# Nanobody recognition of a plasmid stabilization system protein: CDR1, CDR2 and CDR3 at the interface

The target is a plasmid stabilization system protein from Bacteroidota, and the binder is a nanobody.

Target sequence: MKSFTVAFSPFALDDIEQAVDYYNQLQPGMGKRFSQQVYLSFTAIKRNPFFATVRYDNIRCAQVKKFPYLVHYHIDESQGIVTIIAVYSTHRSPFR

Starting nanobody: EVQLVESGGGLVQAGGSLRLSCVASGITRGSNYMAWYRQPPGNERDWVATIHFDRTKYADSVKGRFTVSRDNAKNTLYLQMNSLEPEDTATYYCWDLRHSIWGQGTLVTVSS

Predicted structure:
Amino acid sequence: MKSFTVAFSPFALDDIEQAVDYYNQLQPGMGKRFSQQVYLSFTAIKRNPFFATVRYDNIRCAQVKKFPYLVHYHIDESQGIVTIIAVYSTHRSPFR
Amino acid sequence: EVQLVESGGGLVQAGGSLRLSCVASGITRGSNYMAWYRQPPGNERDWVATIHFDRTKYADSVKGRFTVSRDNAKNTLYLQMNSLEPEDTATYYCWDLRHSIWGQGTLVTVSS
């Protein structure tokens, strides 16, 4: 059984903060609902990081439930590390 | 076989500028997530800058002085280093997330 440690890129926490601020400007309390779904996504990724397929550059994407955002992450299986790369709106995620 | 080769290091006086290059070979397409790290003599490898698609982030110690960029047609990552200080002396390494590989490094020495 492989246990994974979750690490964060320099971008990831800023992505979450920016999205939280955006949703709070639309409706008070919506940012909290968004961040709760983001952290649930992190928990799901940590538990089984292989559930999503590779989308680009050995990076996988997991949907943030109820929001049009993807969590982009990378698995370093040899070191047992999952790195959260970005939390992007689906309208910004280029898959080319 | 995928390789990263850094170049552009050398001896420069404080206040000077250098541009480092990291050329990726053995690939058809460059990684969208790449970074620069540096290792001062006798110390651990420190993060310098990261690029992800068209976004960049910098360590506080280099912000405003260093700029990371890339040329996807040449599979080359750049680090423009301005206003160099003796504390910037280190071996600079390129990192490619997609392939989980480091380059061999290029030495930068900044003299007072």
């Amino acid at each position: 059984m492989k246990s994974f440690t979750v690490a964060f890129s320099p971008f990831a926490l800023d992505d979450i903060e920016q999205a939280v601020d955006y949703y709070n400007q639309l409706q008070p309390g919506m940012g909290k609902r968004f961040s709760q779904q983001v952290y649930l996504s992190f928990t799901a990724i940590k538990r089984n990081p292989f559930f999503a397929t590779v989308r680009y550059d050995n990076i996988r994407c997991a949907q943030v439930k109820k929001f049009p955002y993807l969590v982009h992450y990378h698995i370093d299986e040899s070191q047992g590390i999952v790195t959260i790369i970005a939390v992007y709106s689906t309208h910004r995620s280029p898959f080319r | 076989e995928v390789q990263l080769v850094e170049s552009g290091g050398g001896l420069v006086q404080a206040g000077g500028s250098l541009r480092l290059s990291c050329v990726a070979s053995g690939i058809t397409r460059g990684s969208n997530y790449m970074a620069w790290y540096r290792q001062p003599p006798g110390n651990e490898r420190d993060w310098v800058a990261t690029i992800h698609f068209d976004r960049t982030k910098y360590a506080d110690s280099v912000k405003g002085r260093f700029t990371v960029s890339r040329d996807n047609a040449k599979n080359t990552l750049y680090l423009q280093m301005n206003s160099l200080e003796p504390e910037d002396t280190a071996t600079y390494y390129c990192w490619d997330l997609r392939h989980s590989i480091w380059g061999q490094g290029t030495l930068v020495t900044v003299s007072s």

The structures, and the effect of every sequence change, were inferred by computation from a structure prediction model's confidence in the interface; nothing here was measured. Residues are numbered sequentially along each chain.

## CDR1 and the edge of CDR2

Trial 1 joined two mutations, R29I/T56V. The binder's R29, in CDR1, had no steady contact with the target, and its T56, in CDR2, made only marginal contact with the target's F11. In the event of R29I/T56V, affinity for the target was predicted to increase, so both mutations were carried forward. I29 still had no steady partner, and V56 met F11 as lightly as T56 had. The binder's N32 lost its hydrogen bonds to the target's D57, while R98 gained packing on N58. The contacts do not explain the gain, and the pair cannot be separated here.

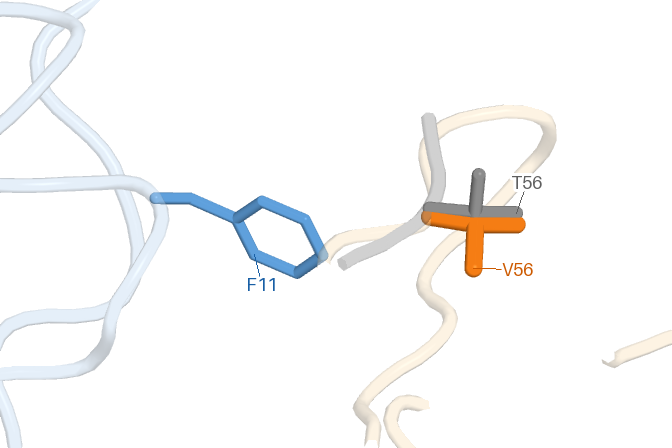
Close-up of T56V, with the old side chain in gray, the new one in orange and the target's F11 in blue. Throughout, dashed lines are the polar contacts of just the one model drawn; the text follows the consensus of the predictions, so the two can differ.

Trial 2 was Y33F. In the parent, the binder's Y33 (CDR1) packed against the target's S9, F11 and I85. The Y33F variant is predicted to bind less strongly, so Y33 stayed. F33 kept all three contacts, so the listed contacts do not account for the loss. The only chemical difference is the tyrosine hydroxyl, which presumably matters in some way that they do not capture.

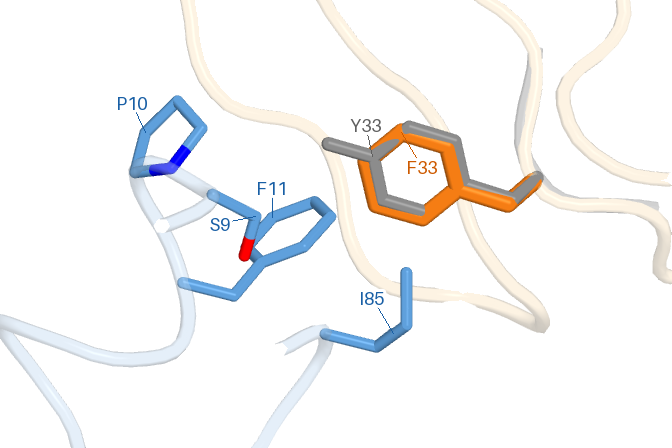
Close-up of Y33F beside the target's S9, P10, F11 and I85.

## The CDR3 tip and the CDR2 arginine

Trial 3 changed two neighbors in CDR3, L97N/R98D. In the parent, L97 packed on the target's H74 and I85 and made a backbone hydrogen bond to H74. R98 formed a salt bridge with D57, packed on D57 and N58, and made a backbone hydrogen bond to N58. The computed annotation for L97N/R98D reads: probably a worse binder. The parent was retained. N97 kept its backbone bond to H74 but lost I85, and D98 now sat near D57 with the same negative charge. Swapping attraction for repulsion is a likely contributor, though the trial cannot apportion the loss between the two mutations.

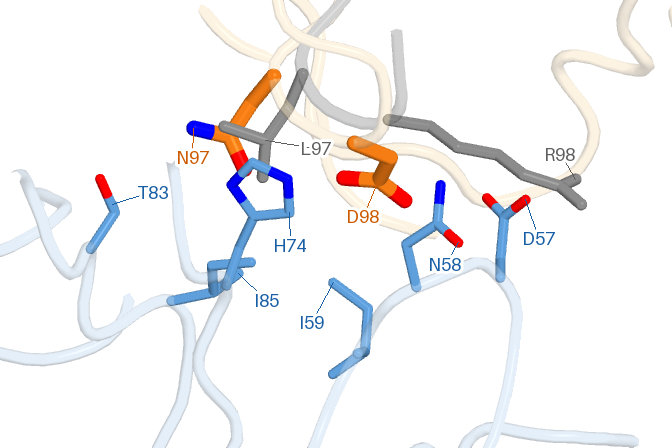
Close-up of L97N/R98D with the target's D57, N58, I59, H74, T83 and I85.

Trial 4 was R55H/R98M. The binder's R55, in CDR2, packed on the target's F11 and formed a salt bridge with D15; R98 had the D57 and N58 contacts just described. Should the binder carry R55H/R98M, its affinity for the target is expected to fall sharply. The parent was kept. The model could not place this variant reliably, so there are no new contacts to read. Methionine cannot form a salt bridge and histidine is a weaker, often uncharged base, so weakened charge pairing with D15 and D57 is a reasonable inference.

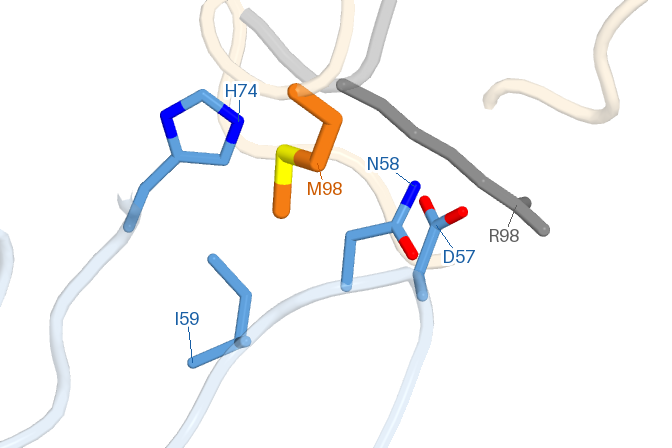
Close-up of R98M with the target's D57, N58, I59 and H74.

Trial 5 was N32D/R55M. In this parent the binder's N32 only grazed the target's D57, while R55 held F11 and D15. The N32D/R55M variant is expected to show much weaker predicted binding than the running best, and neither mutation was adopted. Again the predicted placement was too uncertain to interpret. Both changes look unfavorable on charge: D32 would bring a negative charge toward D57, and M55 cannot pair with D15. The trial does not say which counted for more.

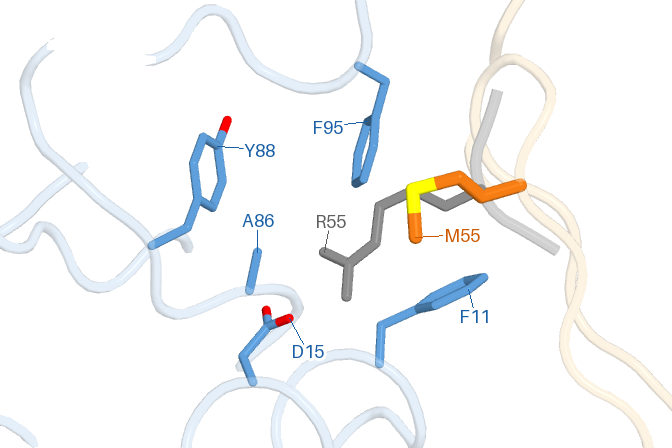
Close-up of R55M with the target's F11, D15, A86, Y88 and F95.

Trial 6 tested position 55 alone, with R55V. The arginine being replaced packed on the target's F11 and bridged to D15. Binding-wise, the R55V variant is predicted to be severely impaired, and R55 remained in the parent. The variant had no trustworthy pose. Valine is short and uncharged, so it could not replace the salt bridge to D15, which is the likeliest reason.

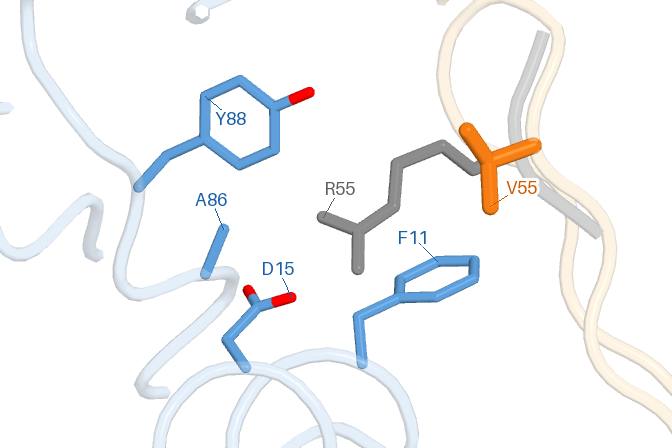
Close-up of R55V, the variant laid onto the earlier design's pose, with the target's F11, D15, A86 and Y88.

## Positions 33 and 52, facing F11

Trial 7 was Y33E. The binder's Y33 still packed on the target's S9, F11 and I85. In the event of Y33E, affinity for the target is predicted to decrease by a wide margin, so the parent stood. No dependable arrangement emerged for E33. A charged carboxylate is a poor substitute for an aromatic ring beside F11 and I85, which probably explains the drop.

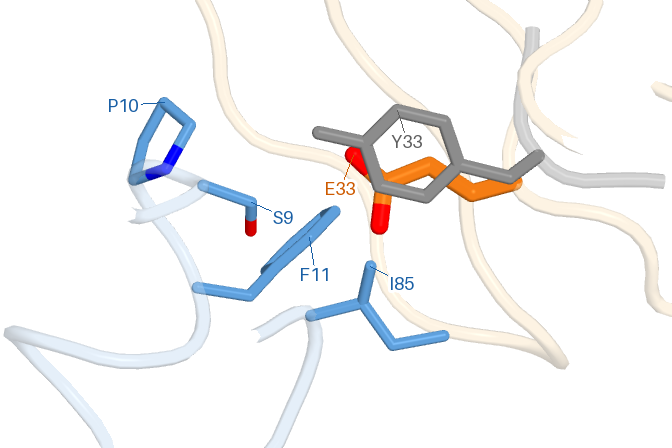
Close-up of Y33E beside the target's S9, P10, F11 and I85.

Trial 8 was H52F. In the parent, the binder's H52 (CDR2) packed on the target's F11. The H52F variant is predicted to bind more strongly, and F52 entered the parent. The new ring packed on F11, I59 and I85, and the backbone of R98 gained a hydrogen bond to H74. Phenylalanine is more hydrophobic than histidine, which plausibly suits this greasy part of the target.

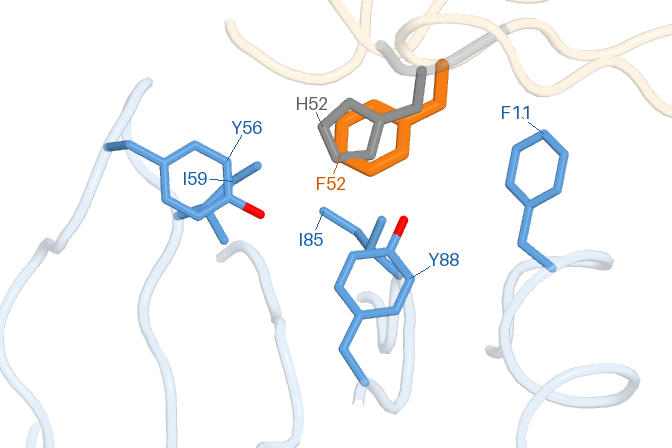
Close-up of H52F with the target's F11, Y56, I59, I85 and Y88.

Trial 9 returned to position 33 with Y33S, replacing the tyrosine that lay on the target's S9, F11 and I85. The computed annotation for Y33S: probably a much worse binder. Y33 was retained. The model lost confidence in how the two proteins fit together. Serine keeps a hydroxyl but has no ring, so the likely cost is the lost aromatic packing.

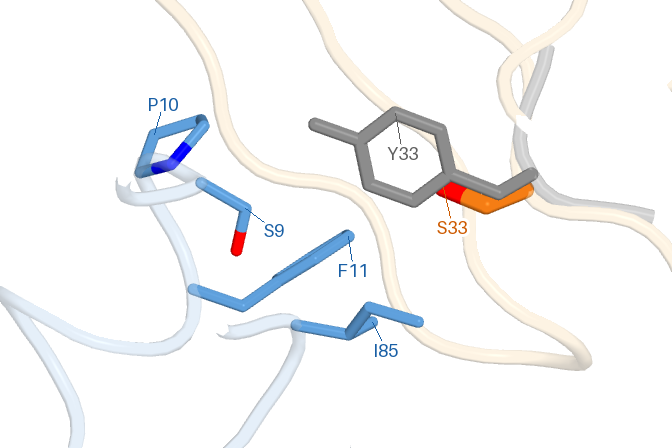
Close-up of Y33S beside the target's S9, P10, F11 and I85.

## CDR3 position 99 and CDR2 position 50

Trial 10 was H99N. The binder's H99, in CDR3, had no steady contact with the target. Should the binder carry H99N, its affinity for the target is predicted to hold steady; the mutation was not carried forward. N99 was equally without a partner, and the one listed change was that K57 no longer packed on the target's D14. A side chain that touches nothing can plausibly be exchanged at little cost.

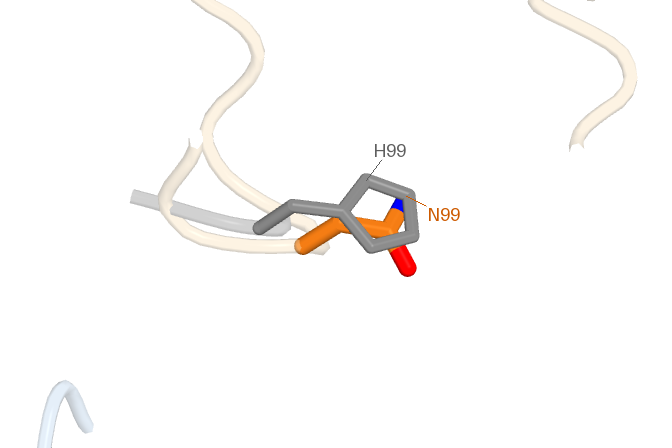
Close-up of H99N, with no target residue near enough to be drawn.

Trial 11 was T50N. The binder's T50, in CDR2, packed on the target's F11. The T50N variant is expected to show far weaker predicted binding than the running best, so T50 stayed. N50 still packed on F11, and the contacts therefore leave the size of the drop unexplained. Asparagine is larger and more polar than threonine, and may fit less comfortably next to a phenylalanine.

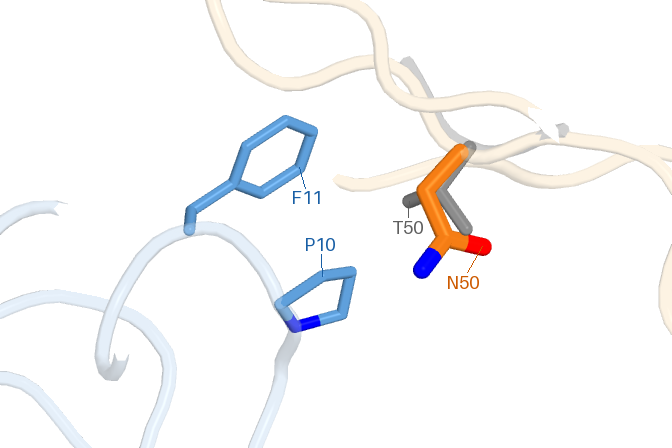
Close-up of T50N with the target's P10 and F11.

## R55 opposite D15, with CDR3 and CDR1

Trial 12 was R55K/L97Y. In the current parent, the binder's R55 packed on the target's F11, bridged to D15 and hydrogen-bonded to Y88, although it also lay near the like-charged R92. L97 packed on H74, T83 and I85, with its backbone bonded to H74. Binding-wise, the R55K/L97Y variant is predicted to be badly impaired, and the parent was unchanged. No reliable pose was available. Lysine keeps the positive charge but not arginine's broad, multiply bonding end group, and tyrosine is much bulkier than leucine; either could have contributed.

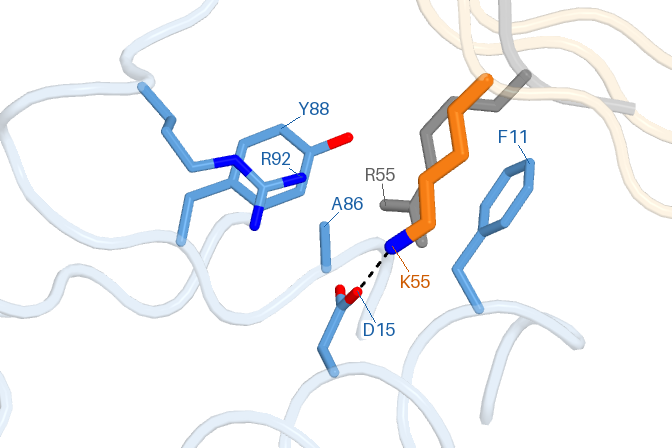
Close-up of R55K with the target's F11, D15, A86, Y88 and R92.

Trial 13 repeated R55V, now with F52 in the parent. R55 had the same contacts with F11, D15 and Y88 as in trial 12. In the event of R55V, affinity for the target is predicted to decrease greatly, and R55 was kept. The variant could not be positioned with confidence. As before, valine offers neither charge nor hydrogen bonding for D15 and Y88, and the improved position 52 evidently did not compensate.

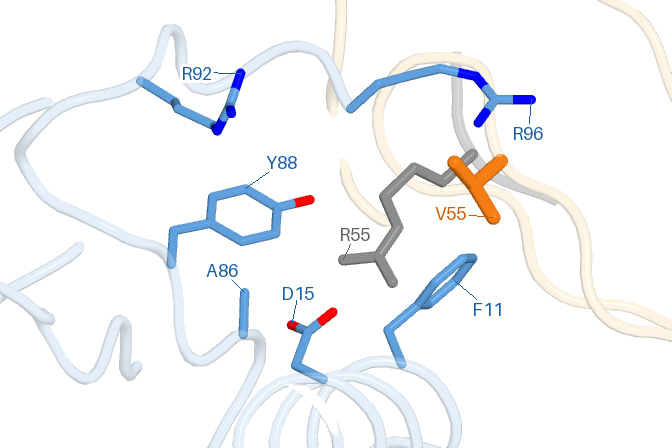
Close-up of R55V with the target's F11, D15, A86, Y88, R92 and R96.

Trial 14 was R55M, this time without a companion mutation. The arginine at stake still engaged F11, D15 and Y88. The R55M variant is predicted to bind much less strongly, so the parent held. Its pose was also unreliable. Methionine is long and flexible but uncharged, which suggests that length alone cannot stand in for arginine here.

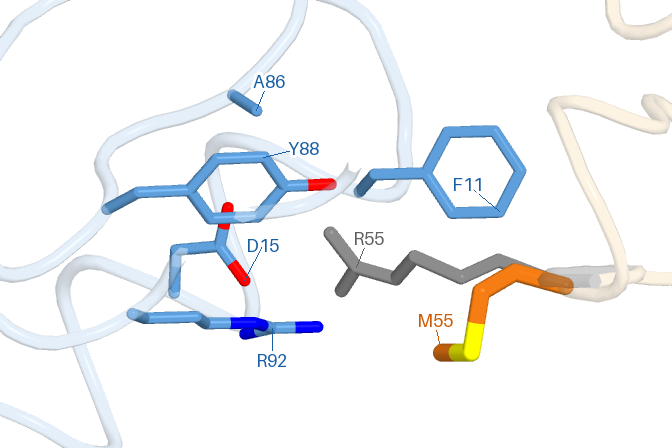
Close-up of R55M, the variant laid onto the earlier design's pose, with the target's F11, D15, A86, Y88 and R92.

Trial 15 was I29R, restoring the starting residue in CDR1. The binder's I29 had no steady contact with the target. The computed annotation for I29R: probably a better binder. R29 was carried forward. It now formed a salt bridge with the target's D57, and N32 regained its hydrogen bonds and packing there. A few contacts elsewhere were lost, including F52 with I59. Opposite charges meeting at D57 offer a plausible reason for the gain.

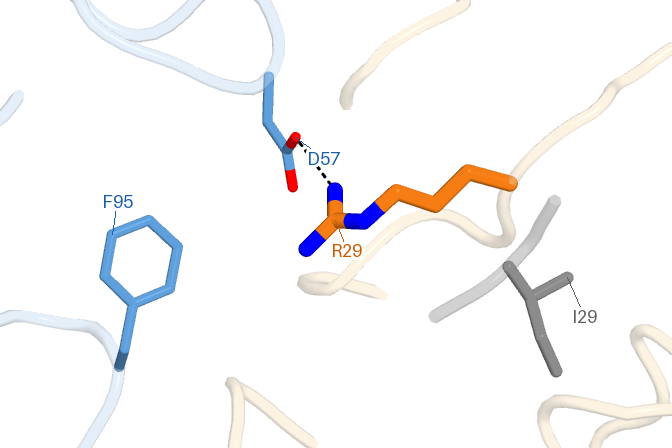
Close-up of I29R, the old binder laid onto the new pose, with the target's D57 and F95.

Trial 16 put R55V into this newer parent, where R55 still packed on F11, bridged to D15 and hydrogen-bonded to Y88. Should the binder carry R55V, its affinity for the target is expected to fall steeply, and the parent was left as it was. The nanobody was placed differently on the target, with V55 against S35 and Q36. Without the charge pairing to D15, the original arrangement was probably no longer favored.

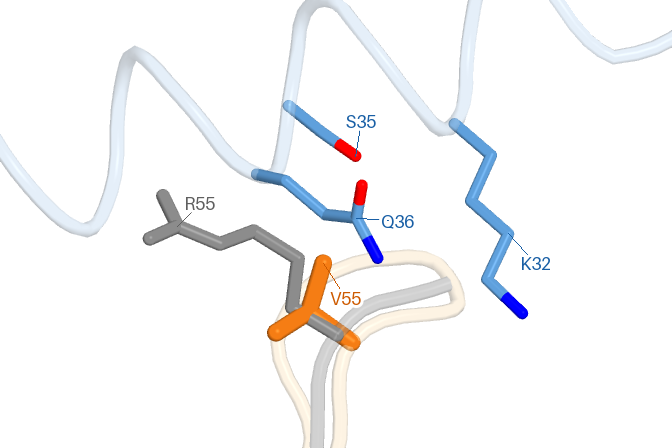
Close-up of R55V, the old binder laid onto the new pose, with the target's K32, S35 and Q36.

The best design overall was therefore the parent from trial 15. It differs from the starting nanobody by T56V and H52F, with R29 back in place, and is predicted to bind far better than the start.

Best design: EVQLVESGGGLVQAGGSLRLSCVASGITRGSNYMAWYRQPPGNERDWVATIFFDRVKYADSVKGRFTVSRDNAKNTLYLQMNSLEPEDTATYYCWDLRHSIWGQGTLVTVSS

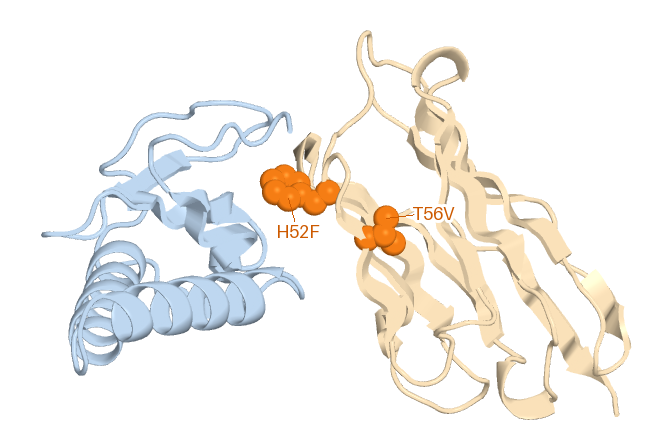
The whole final complex, target in pale blue and binder in pale orange, with the side chains that differ from the start shown as orange spheres.

## What this target wants from a binder

The predictions favor a binder that joins an aromatic surface to well-placed positive charge. The clearest requirement is arginine at position 55, beside the target's F11, D15 and Y88. Valine and methionine each failed there on their own. Histidine and lysine failed only alongside other mutations, so the case against them is less certain.

Position 33 calls for tyrosine against S9, F11 and I85. Phenylalanine was predicted to be worse, and glutamate and serine far worse, so the ring appears to matter most and the hydroxyl also seems to help. At position 52, phenylalanine was favored over histidine near F11 and I85. Position 50 is best left as threonine, since asparagine was predicted to be costly for reasons the contacts do not show.

Around the target's D57, positive charge is favored. R29 helped once F52 was present, and R98 also bridges to D57. Acidic residues facing D57 are best avoided, although D98 and D32 were tried only in combination. L97, which packs on H74 and I85, was likewise never tested alone, so keeping it is a cautious choice. K57, which pairs with D14, was not varied.

V56 belongs to the best design, but it arrived together with R29I, so its own contribution remains unproven. Position 99, which points at nothing on the target, appears free to vary, at least to asparagine.